Engineer: The target is PTS sugar transporter subunit IIBC from Schaalia, possibly a single domain of it: MEKEIAQALVDGLGGASNIAEIESCMVRIRVEVHNPLKVNDDALRVGPVIALVRVDEVIQIVAGEASEELAAHMLQLCKAQEENLSSVTAPRHAS

The starting antibody Fv, numbered sequentially along each chain, is: VH: QVQLKESGPGILQPSQTLSLTCSFSGFSISASGFGASWIRQPSGKGLEWLAHITWKDDETYNPSLKSRLKISKDTSNNQVFLKITSVDTADTATYYCVQYPNYYWGQGTSVTVSS VL: DIVLTQSPGSLAVSLGQRATISCRASESVDIYDLDVLHWYQQKPGQPPKLLIYRATKRASGIPDRFSGSGSRTDFTLTINPVEADDVATYYCQQHVGLRYTFGAGTKLEIK

Here is the predicted structure of the unmutated complex.
Amino acid sequence: MEKEIAQALVDGLGGASNIAEIESCMVRIRVEVHNPLKVNDDALRVGPVIALVRVDEVIQIVAGEASEELAAHMLQLCKAQEENLSSVTAPRHAS
Amino acid sequence: QVQLKESGPGILQPSQTLSLTCSFSGFSISASGFGASWIRQPSGKGLEWLAHITWKDDETYNPSLKSRLKISKDTSNNQVFLKITSVDTADTATYYCVQYPNYYWGQGTSVTVSS
Amino acid sequence: DIVLTQSPGSLAVSLGQRATISCRASESVDIYDLDVLHWYQQKPGQPPKLLIYRATKRASGIPDRFSGSGSRTDFTLTINPVEADDVATYYCQQHVGLRYTFGAGTKLEIK
Repeated sequence: MEKEIAQALVDGLGGASNIAEIESCMVRIRVEVHNPLKVNDDALRVGPVIALVRVDEVIQIVAGEASEELAAHMLQLCKAQEENLSSVTAPRHAS
Repeated sequence: QVQLKESGPGILQPSQTLSLTCSFSGFSISASGFGASWIRQPSGKGLEWLAHITWKDDETYNPSLKSRLKISKDTSNNQVFLKITSVDTADTATYYCVQYPNYYWGQGTSVTVSS
Repeated sequence: DIVLTQSPGSLAVSLGQRATISCRASESVDIYDLDVLHWYQQKPGQPPKLLIYRATKRASGIPDRFSGSGSRTDFTLTINPVEADDVATYYCQQHVGLRYTFGAGTKLEIK
């Protein structure tokens, strides 16, 4: 299931609080993290994941055709975390 | 929070081997993605990269100095080492360890090779 | 190894003006479309301090008067406006192939 795989990827990346950005790029999920030393490479080898590439704080997960859907699910999971934090934490800056 | 501290002999004589230690706290150096470099700077001069080691024990070296350099680590003591053989006065510098990819620098340790 | 050429070697800029420092690489410094080019500030007696990482991103606590631009082989550090506290030497650095080479540095002075 893509949703269960997406949750495992978020957890392996150190949780939603460690994820700064997620995007898909063709056959890859590109994730910028806050602390790359919290990323567990073995935990990311799930489902359709073929390879991992690390470039500084950017983790690239090669998941082929599943990459776009997985990235979308991962983003939804992170946004749900942010909404829960926003309902409890400091108010947003108005522009 | 990562903290790095370099230690070394301070002063040594030409032809000796310089041994440097970088001690890490705040995380394990076996963590996925860990890397560390040694970088030196002679007084009033620029920064010179010497060597790098990763959590997977990949090692890279400055090619102009490679024959004299050895980087290594001891994960049980959370330390990274550099040895420079056959030193001379040109090796007088401040030596820094740097943790990548978090970009943390140690305070540096001064090394003088006196003739 | 990739050679980084900084220009100018030194510059003097009036307070409140713009300073521009160039770093040119002998080969592209991108890894999977990510430029692994960083900028450091160093004041005498201190270790270098990270200003900009991956060409354009400001490190934590760095004021927005510091900015980075460029890609692949041509990069620029801009300081605008220049303040007295910015007197320092600035270095670019790259790490393609796990080889962490530096430019020769640019000294910034207030005129």

Analyst: All structures and binding outcomes here are predictions, with no experiments behind them.

Engineer: How would H:P101V+L:Y32H, in the binder's heavy (H:) and light (L:) chains, change the interaction?

Analyst: It is predicted to weaken it. H:Val101 keeps the proline's contact with target Pro36 but loses target Asp56. L:His32 trades the tyrosine's backbone hydrogen bond to target Arg30 for a bond to target Arg28, and H:Asn102 stops bonding to target Asn35. Either swap could be responsible.

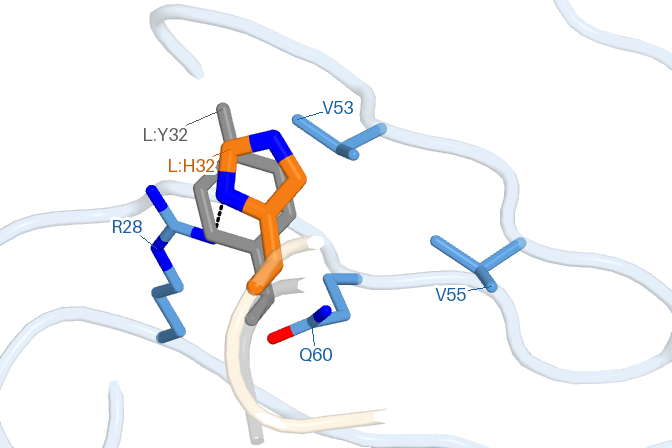
L:Y32H, with the old side chain gray, the new one orange, and target Arg28, Val53, Val55 and Gln60 blue. Only one of the repeated predictions is pictured each time, with dashes for its possible hydrogen bonds; the description keeps to bonds found in a majority of the models.

Engineer: Quick check on H:N102Y: gain, loss, or wash?

Analyst: A large predicted loss. In CDR-H3, H:Asn102 hydrogen-bonds to target Asn35 and rests against target Pro36 and Leu37. With tyrosine, the binder cannot be placed reliably, perhaps because the ring is too bulky here.

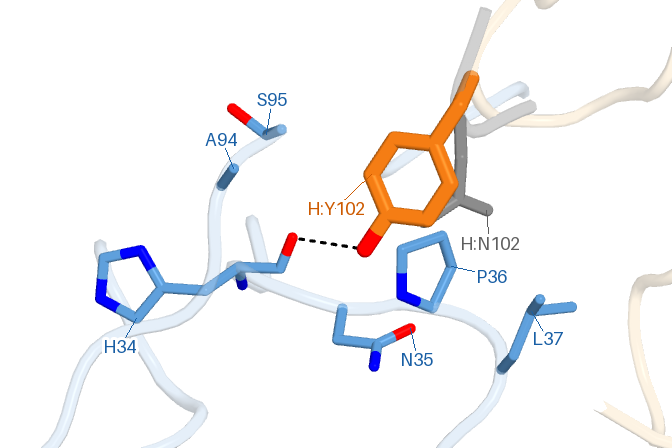
H:N102Y with target Asn35, Pro36 and Leu37.

Engineer: Should L:I31M+L:V36Y+L:R54H bind worse than the template, our best design so far?

Analyst: Yes, it is predicted to bind far worse. In the template, L:Ile31 contacts target Val55, L:Val36 grazes the surface, and L:Arg54 forms salt bridges with target Glu32 and Glu57. Mostly neutral histidine probably replaces that charge poorly, but the new arrangement is too uncertain to assign blame.

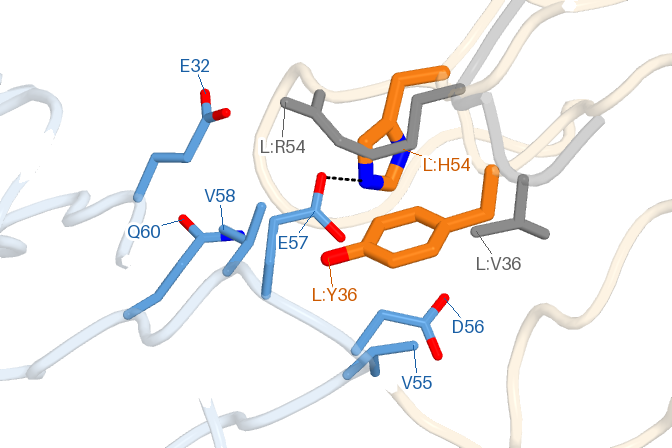
L:R54H+L:V36Y with target Glu32, Val55, Asp56 and Glu57.

Engineer: Would H:N102Y+L:I31S+L:R54N hurt how the binder sticks?

Analyst: Yes, it's predicted to hurt badly, and no dependable binding geometry emerges. H:N102Y is already damaging alone, so the cost of also removing L:Ile31's hydrophobic contact and L:Arg54's salt bridges is unclear.

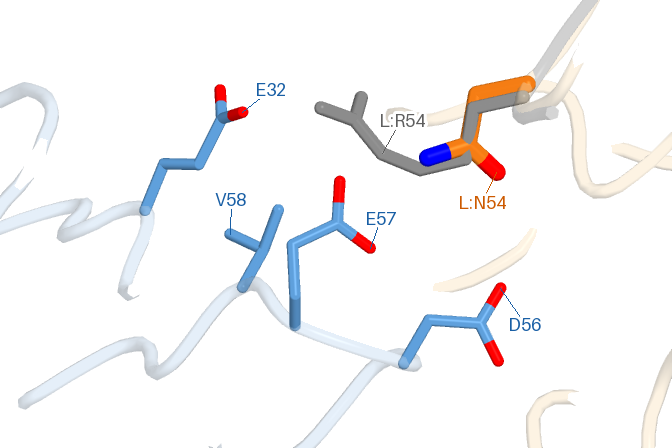
L:R54N laid onto the template's pose, with target Glu32, Asp56 and Glu57.

Engineer: How would L:I31Q change the interaction?

Analyst: Predicted binding stays about the same. In CDR-L1, glutamine gives up most of isoleucine's contact with target Val55. Neighbouring L:Tyr32 picks up that valine, possibly compensating, and shifts its backbone hydrogen bond from target Arg30 to Gln60. The starting design remains the template.

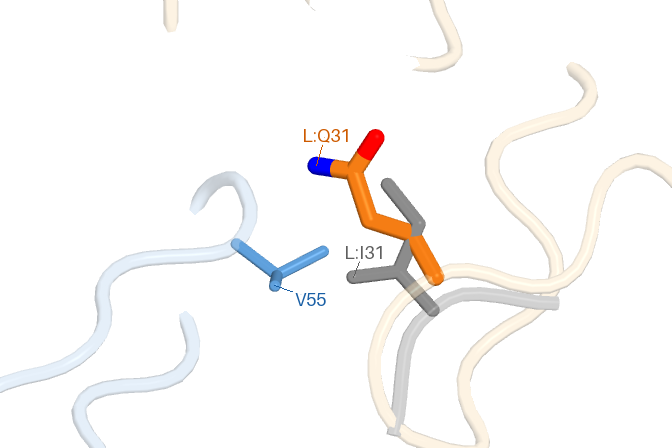
L:I31Q with target Val55.

Engineer: And L:R54F: gain, loss, or wash?

Analyst: A large computed loss, with no trustworthy placement of the binder. This design isolates the CDR-L2 arginine. Phenylalanine cannot form its salt bridges to target Glu32 and Glu57, which suggests that this acidic patch needs a positive partner.

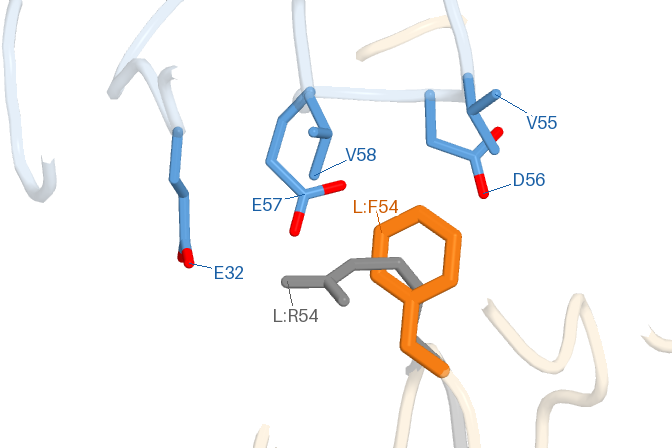
L:R54F laid onto the template's pose, with target Glu32, Glu57 and Val58.

Engineer: Should H:S32D bind worse than the template?

Analyst: No, it is expected to bind better, and it becomes the template. The CDR-H1 serine only skims the target, whereas aspartate lies against target Asp41 and hydrogen-bonds to its backbone. H:Ala31 also gains contact with target Leu37. These gains apparently outweigh bringing like charges together.

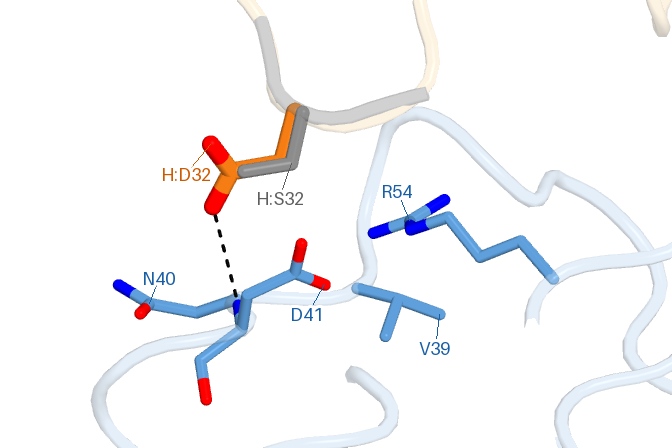
H:S32D with target Val39, Asn40, Asp41 and Arg54.

Engineer: Would H:F27P+H:F34W hurt binding?

Analyst: Yes, it's predicted to hurt. H:Trp34 meets target Leu37 more fully than phenylalanine does, but H:Pro27 abandons that leucine, as do H:Ala31 and H:Asn102. The hydrogen bond to target Asn35 goes too. The added packing, including some elsewhere, seems insufficient to compensate.

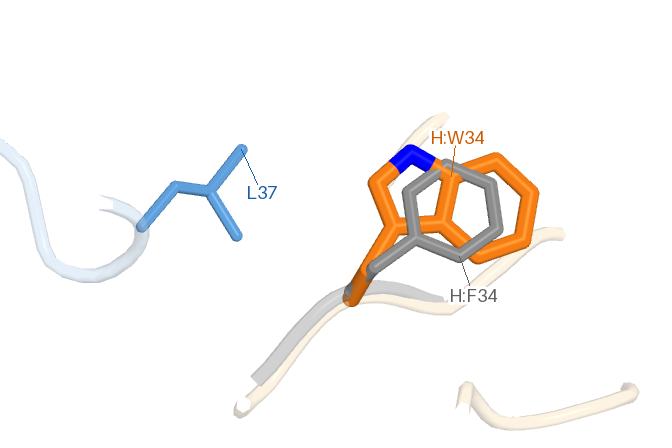
H:F34W with target Leu37.

Engineer: What would H:D32T+L:I31T+L:L34V do to the interaction?

Analyst: It would weaken it, by prediction. The smaller light-chain residues keep their contacts with the target's valines, but H:Thr32 loses aspartate's bond to the target Asp41 backbone, and H:Asn102 releases target Asn35 and Leu37. New hydrogen bonds from H:Tyr100 to target Asp56 do not rescue the design.

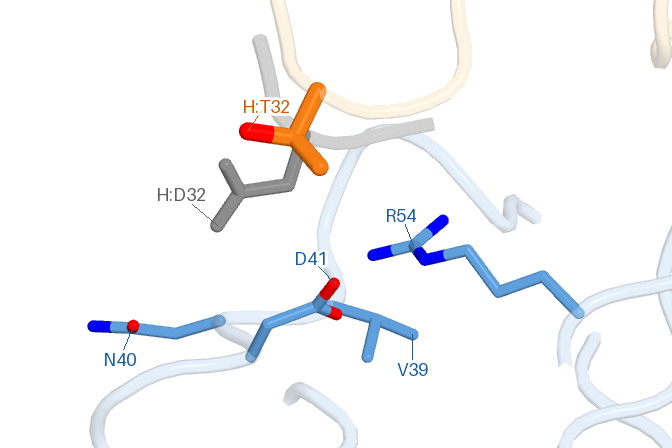
H:D32T with target Val39, Asn40, Asp41 and Arg54.

Engineer: Is H:F27I+H:N102L+L:D30E a gain, a loss, or a wash?

Analyst: A predicted gain, and all three swaps enter the template. H:Leu102 gives up the hydrogen bond to target Asn35 but nestles against that residue and target Pro36 and Leu37. H:Ile27 preserves contact with target Leu37, L:Glu30 stays off the target like its predecessor, and L:Tyr32 gains a backbone bond to target Gln60. Leucine plausibly suits the largely nonpolar patch without tyrosine's bulk, though no design tests it alone.

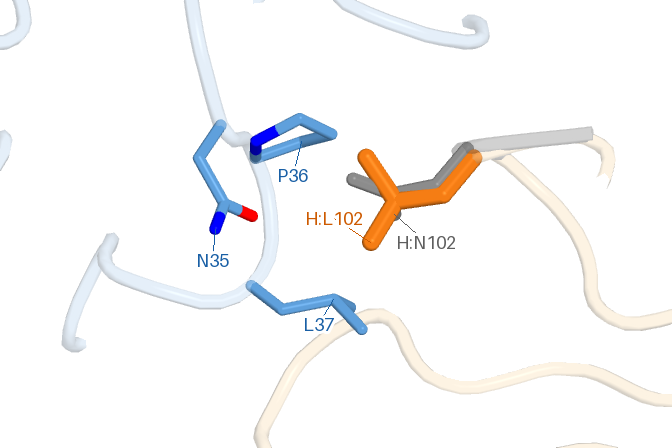
H:N102L with target Asn35, Pro36 and Leu37.

Engineer: Would H:A31F+H:G33Y hurt how it sticks?

Analyst: Yes, severely, according to the prediction. The original small CDR-H1 residues just brush target Leu37, and the glycine also brushes target Arg54. Aromatic rings may crowd this edge, but the modelled complex is too uncertain to show that.

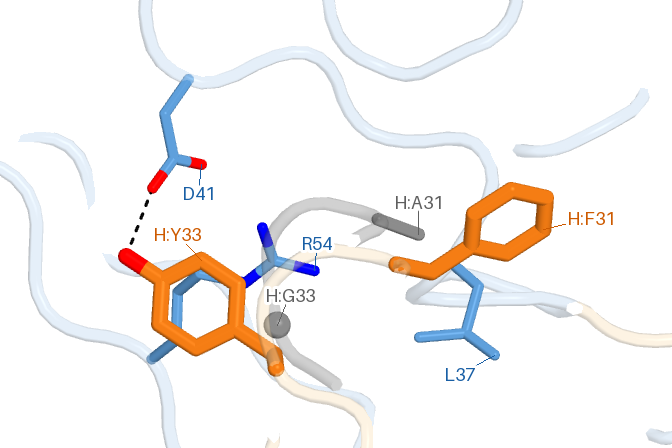
H:A31F+H:G33Y with target Leu37, Asp41 and Arg54.

Engineer: Should L:D33Q+L:H95Q bind worse than the template?

Analyst: Yes, far worse in the prediction. L:Asp33's salt bridge with target Arg30 becomes an ordinary hydrogen bond. In CDR-L3, L:His95 hydrogen-bonds to target Asp56, which glutamine hardly reaches. Both charged target residues seem to get poorer partners, and either change could dominate.

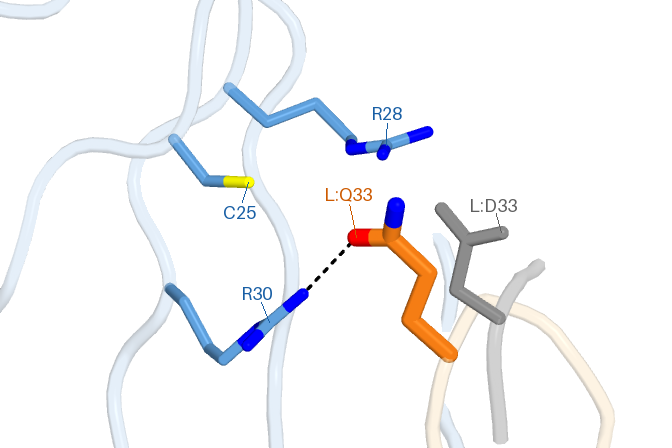
L:D33Q with target Cys25, Arg28 and Arg30.

Engineer: How would H:G33Y+L:Y32F change the interaction?

Analyst: It is expected to weaken it greatly. L:Phe32 retains the tyrosine's contacts. H:Tyr33 reaches target Asp41 and Arg54, but H:Asp32 loses its hold on the former and H:Trp55 on the latter. Both designs containing H:G33Y fare badly, suggesting that the ring displaces useful neighbours, although neither isolates it.

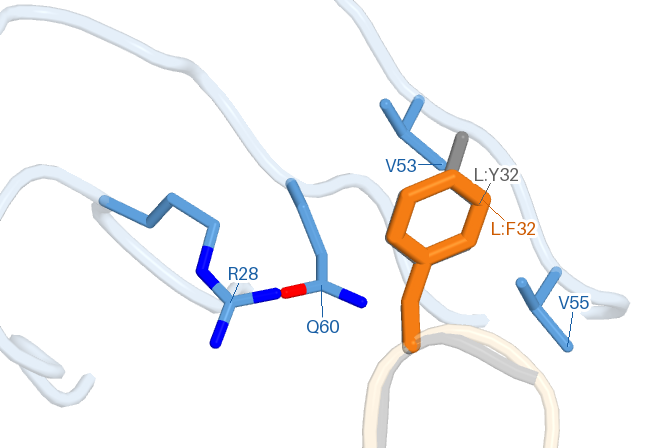
L:Y32F with target Arg28, Val53, Val55 and Gln60.

Engineer: Quick check on L:I31Q+L:Y100W: gain, loss, or wash?

Analyst: A computed gain, making this the template. L:Gln31 again cedes target Val55 to L:Tyr32. Neither L:Tyr100 nor its tryptophan replacement contacts the target consistently, yet on the other chain H:Tyr100 now leans on target Asp56 and bonds to its backbone, while H:Leu102 and L:His95 lose some packing. Since L:I31Q alone is neutral in the starting design, tryptophan may help indirectly, but the contacts don't show how.

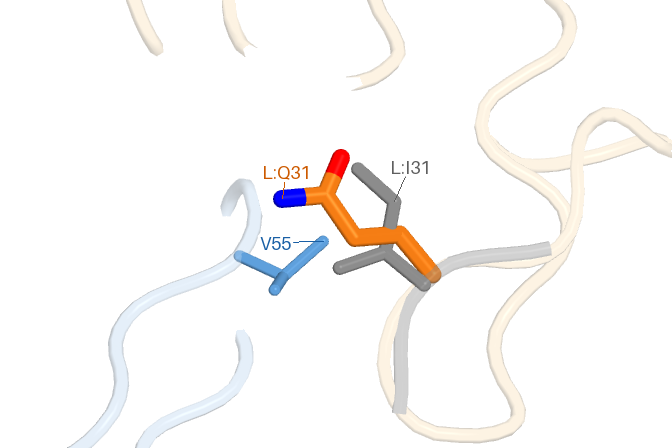
L:I31Q with target Val55.

Engineer: Should H:F34N+H:Y100S+H:L102M bind worse than that template?

Analyst: Yes, its predicted binding is far worse. H:Met102 keeps leucine's contacts with target Pro36 and Leu37. However, H:Asn34 largely loses phenylalanine's contact with that leucine, and H:Ser100 loses target Asp56. Shortening the aromatic residues is the likelier cause, though their effects cannot be separated.

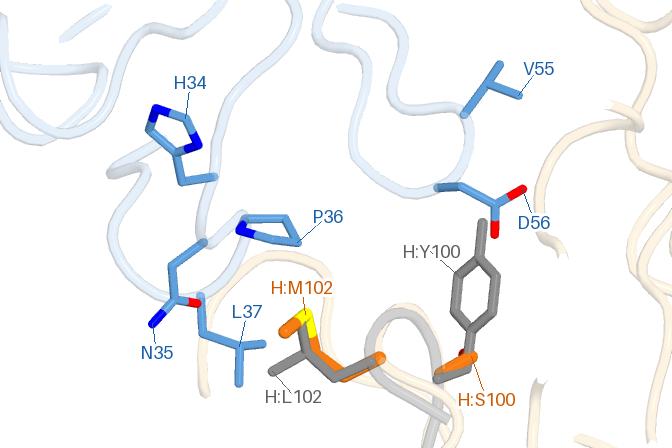
H:Y100S+H:L102M with target Pro36, Leu37 and Asp56.

Engineer: Would H:D32S+L:L34F hurt binding?

Analyst: Yes, it's expected to hurt. H:Ser32 still touches target Asp41 but lacks the backbone bond, consistent with aspartate's earlier advantage. L:Phe34 keeps target Val58 but loses Val55, and L:Arg54 loses packing against target Glu57 and Val58, so the ring may also fit less well than leucine.

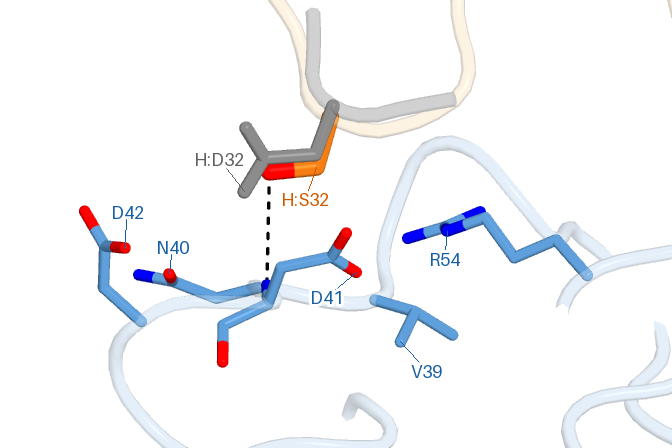
H:D32S with target Asn40, Asp41, Asp42 and Arg54.

Engineer: How would H:Y100L+L:L34A+L:Y53T change the interaction?

Analyst: The modelled interaction weakens sharply. H:Leu100 loses tyrosine's hold on target Asp56, L:Ala34 falls short of target Val55 and Val58, and framework L:Thr53 scarcely reaches target Glu57. Target Arg30 also loses its salt bridge to L:Asp33 and sits near the similarly charged L:Arg54. The damage is probably shared among the smaller side chains.

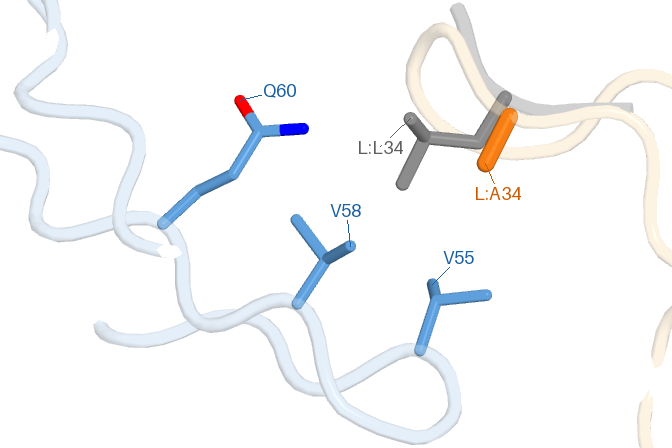
L:L34A with target Val55, Val58 and Gln60.

Engineer: Which design is best overall?

Analyst: The one carrying H:F27I+H:S32D+H:N102L+L:D30E+L:I31Q+L:Y100W. It has a confidently modelled interface and is predicted to bind far better than the start: VH: QVQLKESGPGILQPSQTLSLTCSFSGISISADGFGASWIRQPSGKGLEWLAHITWKDDETYNPSLKSRLKISKDTSNNQVFLKITSVDTADTATYYCVQYPLYYWGQGTSVTVSS VL: DIVLTQSPGSLAVSLGQRATISCRASESVEQYDLDVLHWYQQKPGQPPKLLIYRATKRASGIPDRFSGSGSRTDFTLTINPVEADDVATYYCQQHVGLRWTFGAGTKLEIK

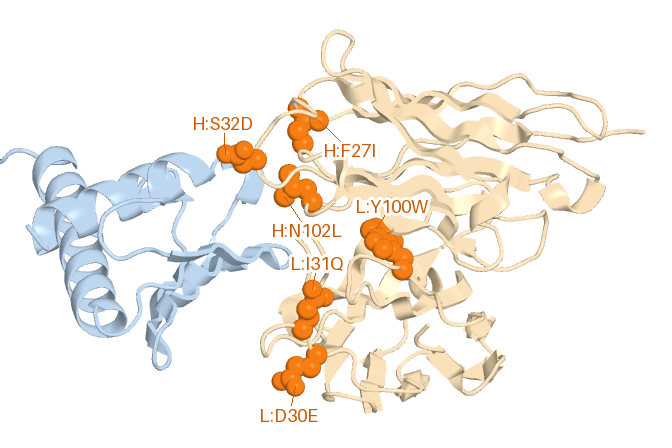
The whole final complex, with the target pale blue, the binder pale orange, and side chains that differ from the start as orange spheres.

Engineer: What does this target want from a binder?

Analyst: The predictions favor hydrophobic cover for target Pro36 and Leu37, supplied by H:Ile27, H:Phe34, H:Pro101 and H:Leu102, and for the target's strand valines, supplied by L:Tyr32 and L:Leu34.

They also favor matched polar partners. L:Arg54 pairs with target Glu32 and Glu57, supported by L:Lys57 and L:Tyr53, while L:Asp33 pairs with target Arg30. H:Tyr100, H:Tyr103 and L:His95 hydrogen-bond to target Asp56, and H:Asp32 to the backbone of target Asp41.

Single swaps give the firmest guidance: keep L:Arg54, prefer H:Asp32 to serine, and avoid H:Tyr102. Combined swaps argue more tentatively against putting rings in place of H:Ala31 and H:Gly33, neutralizing L:Asp33, or shrinking the aromatic and leucine side chains that line the interface.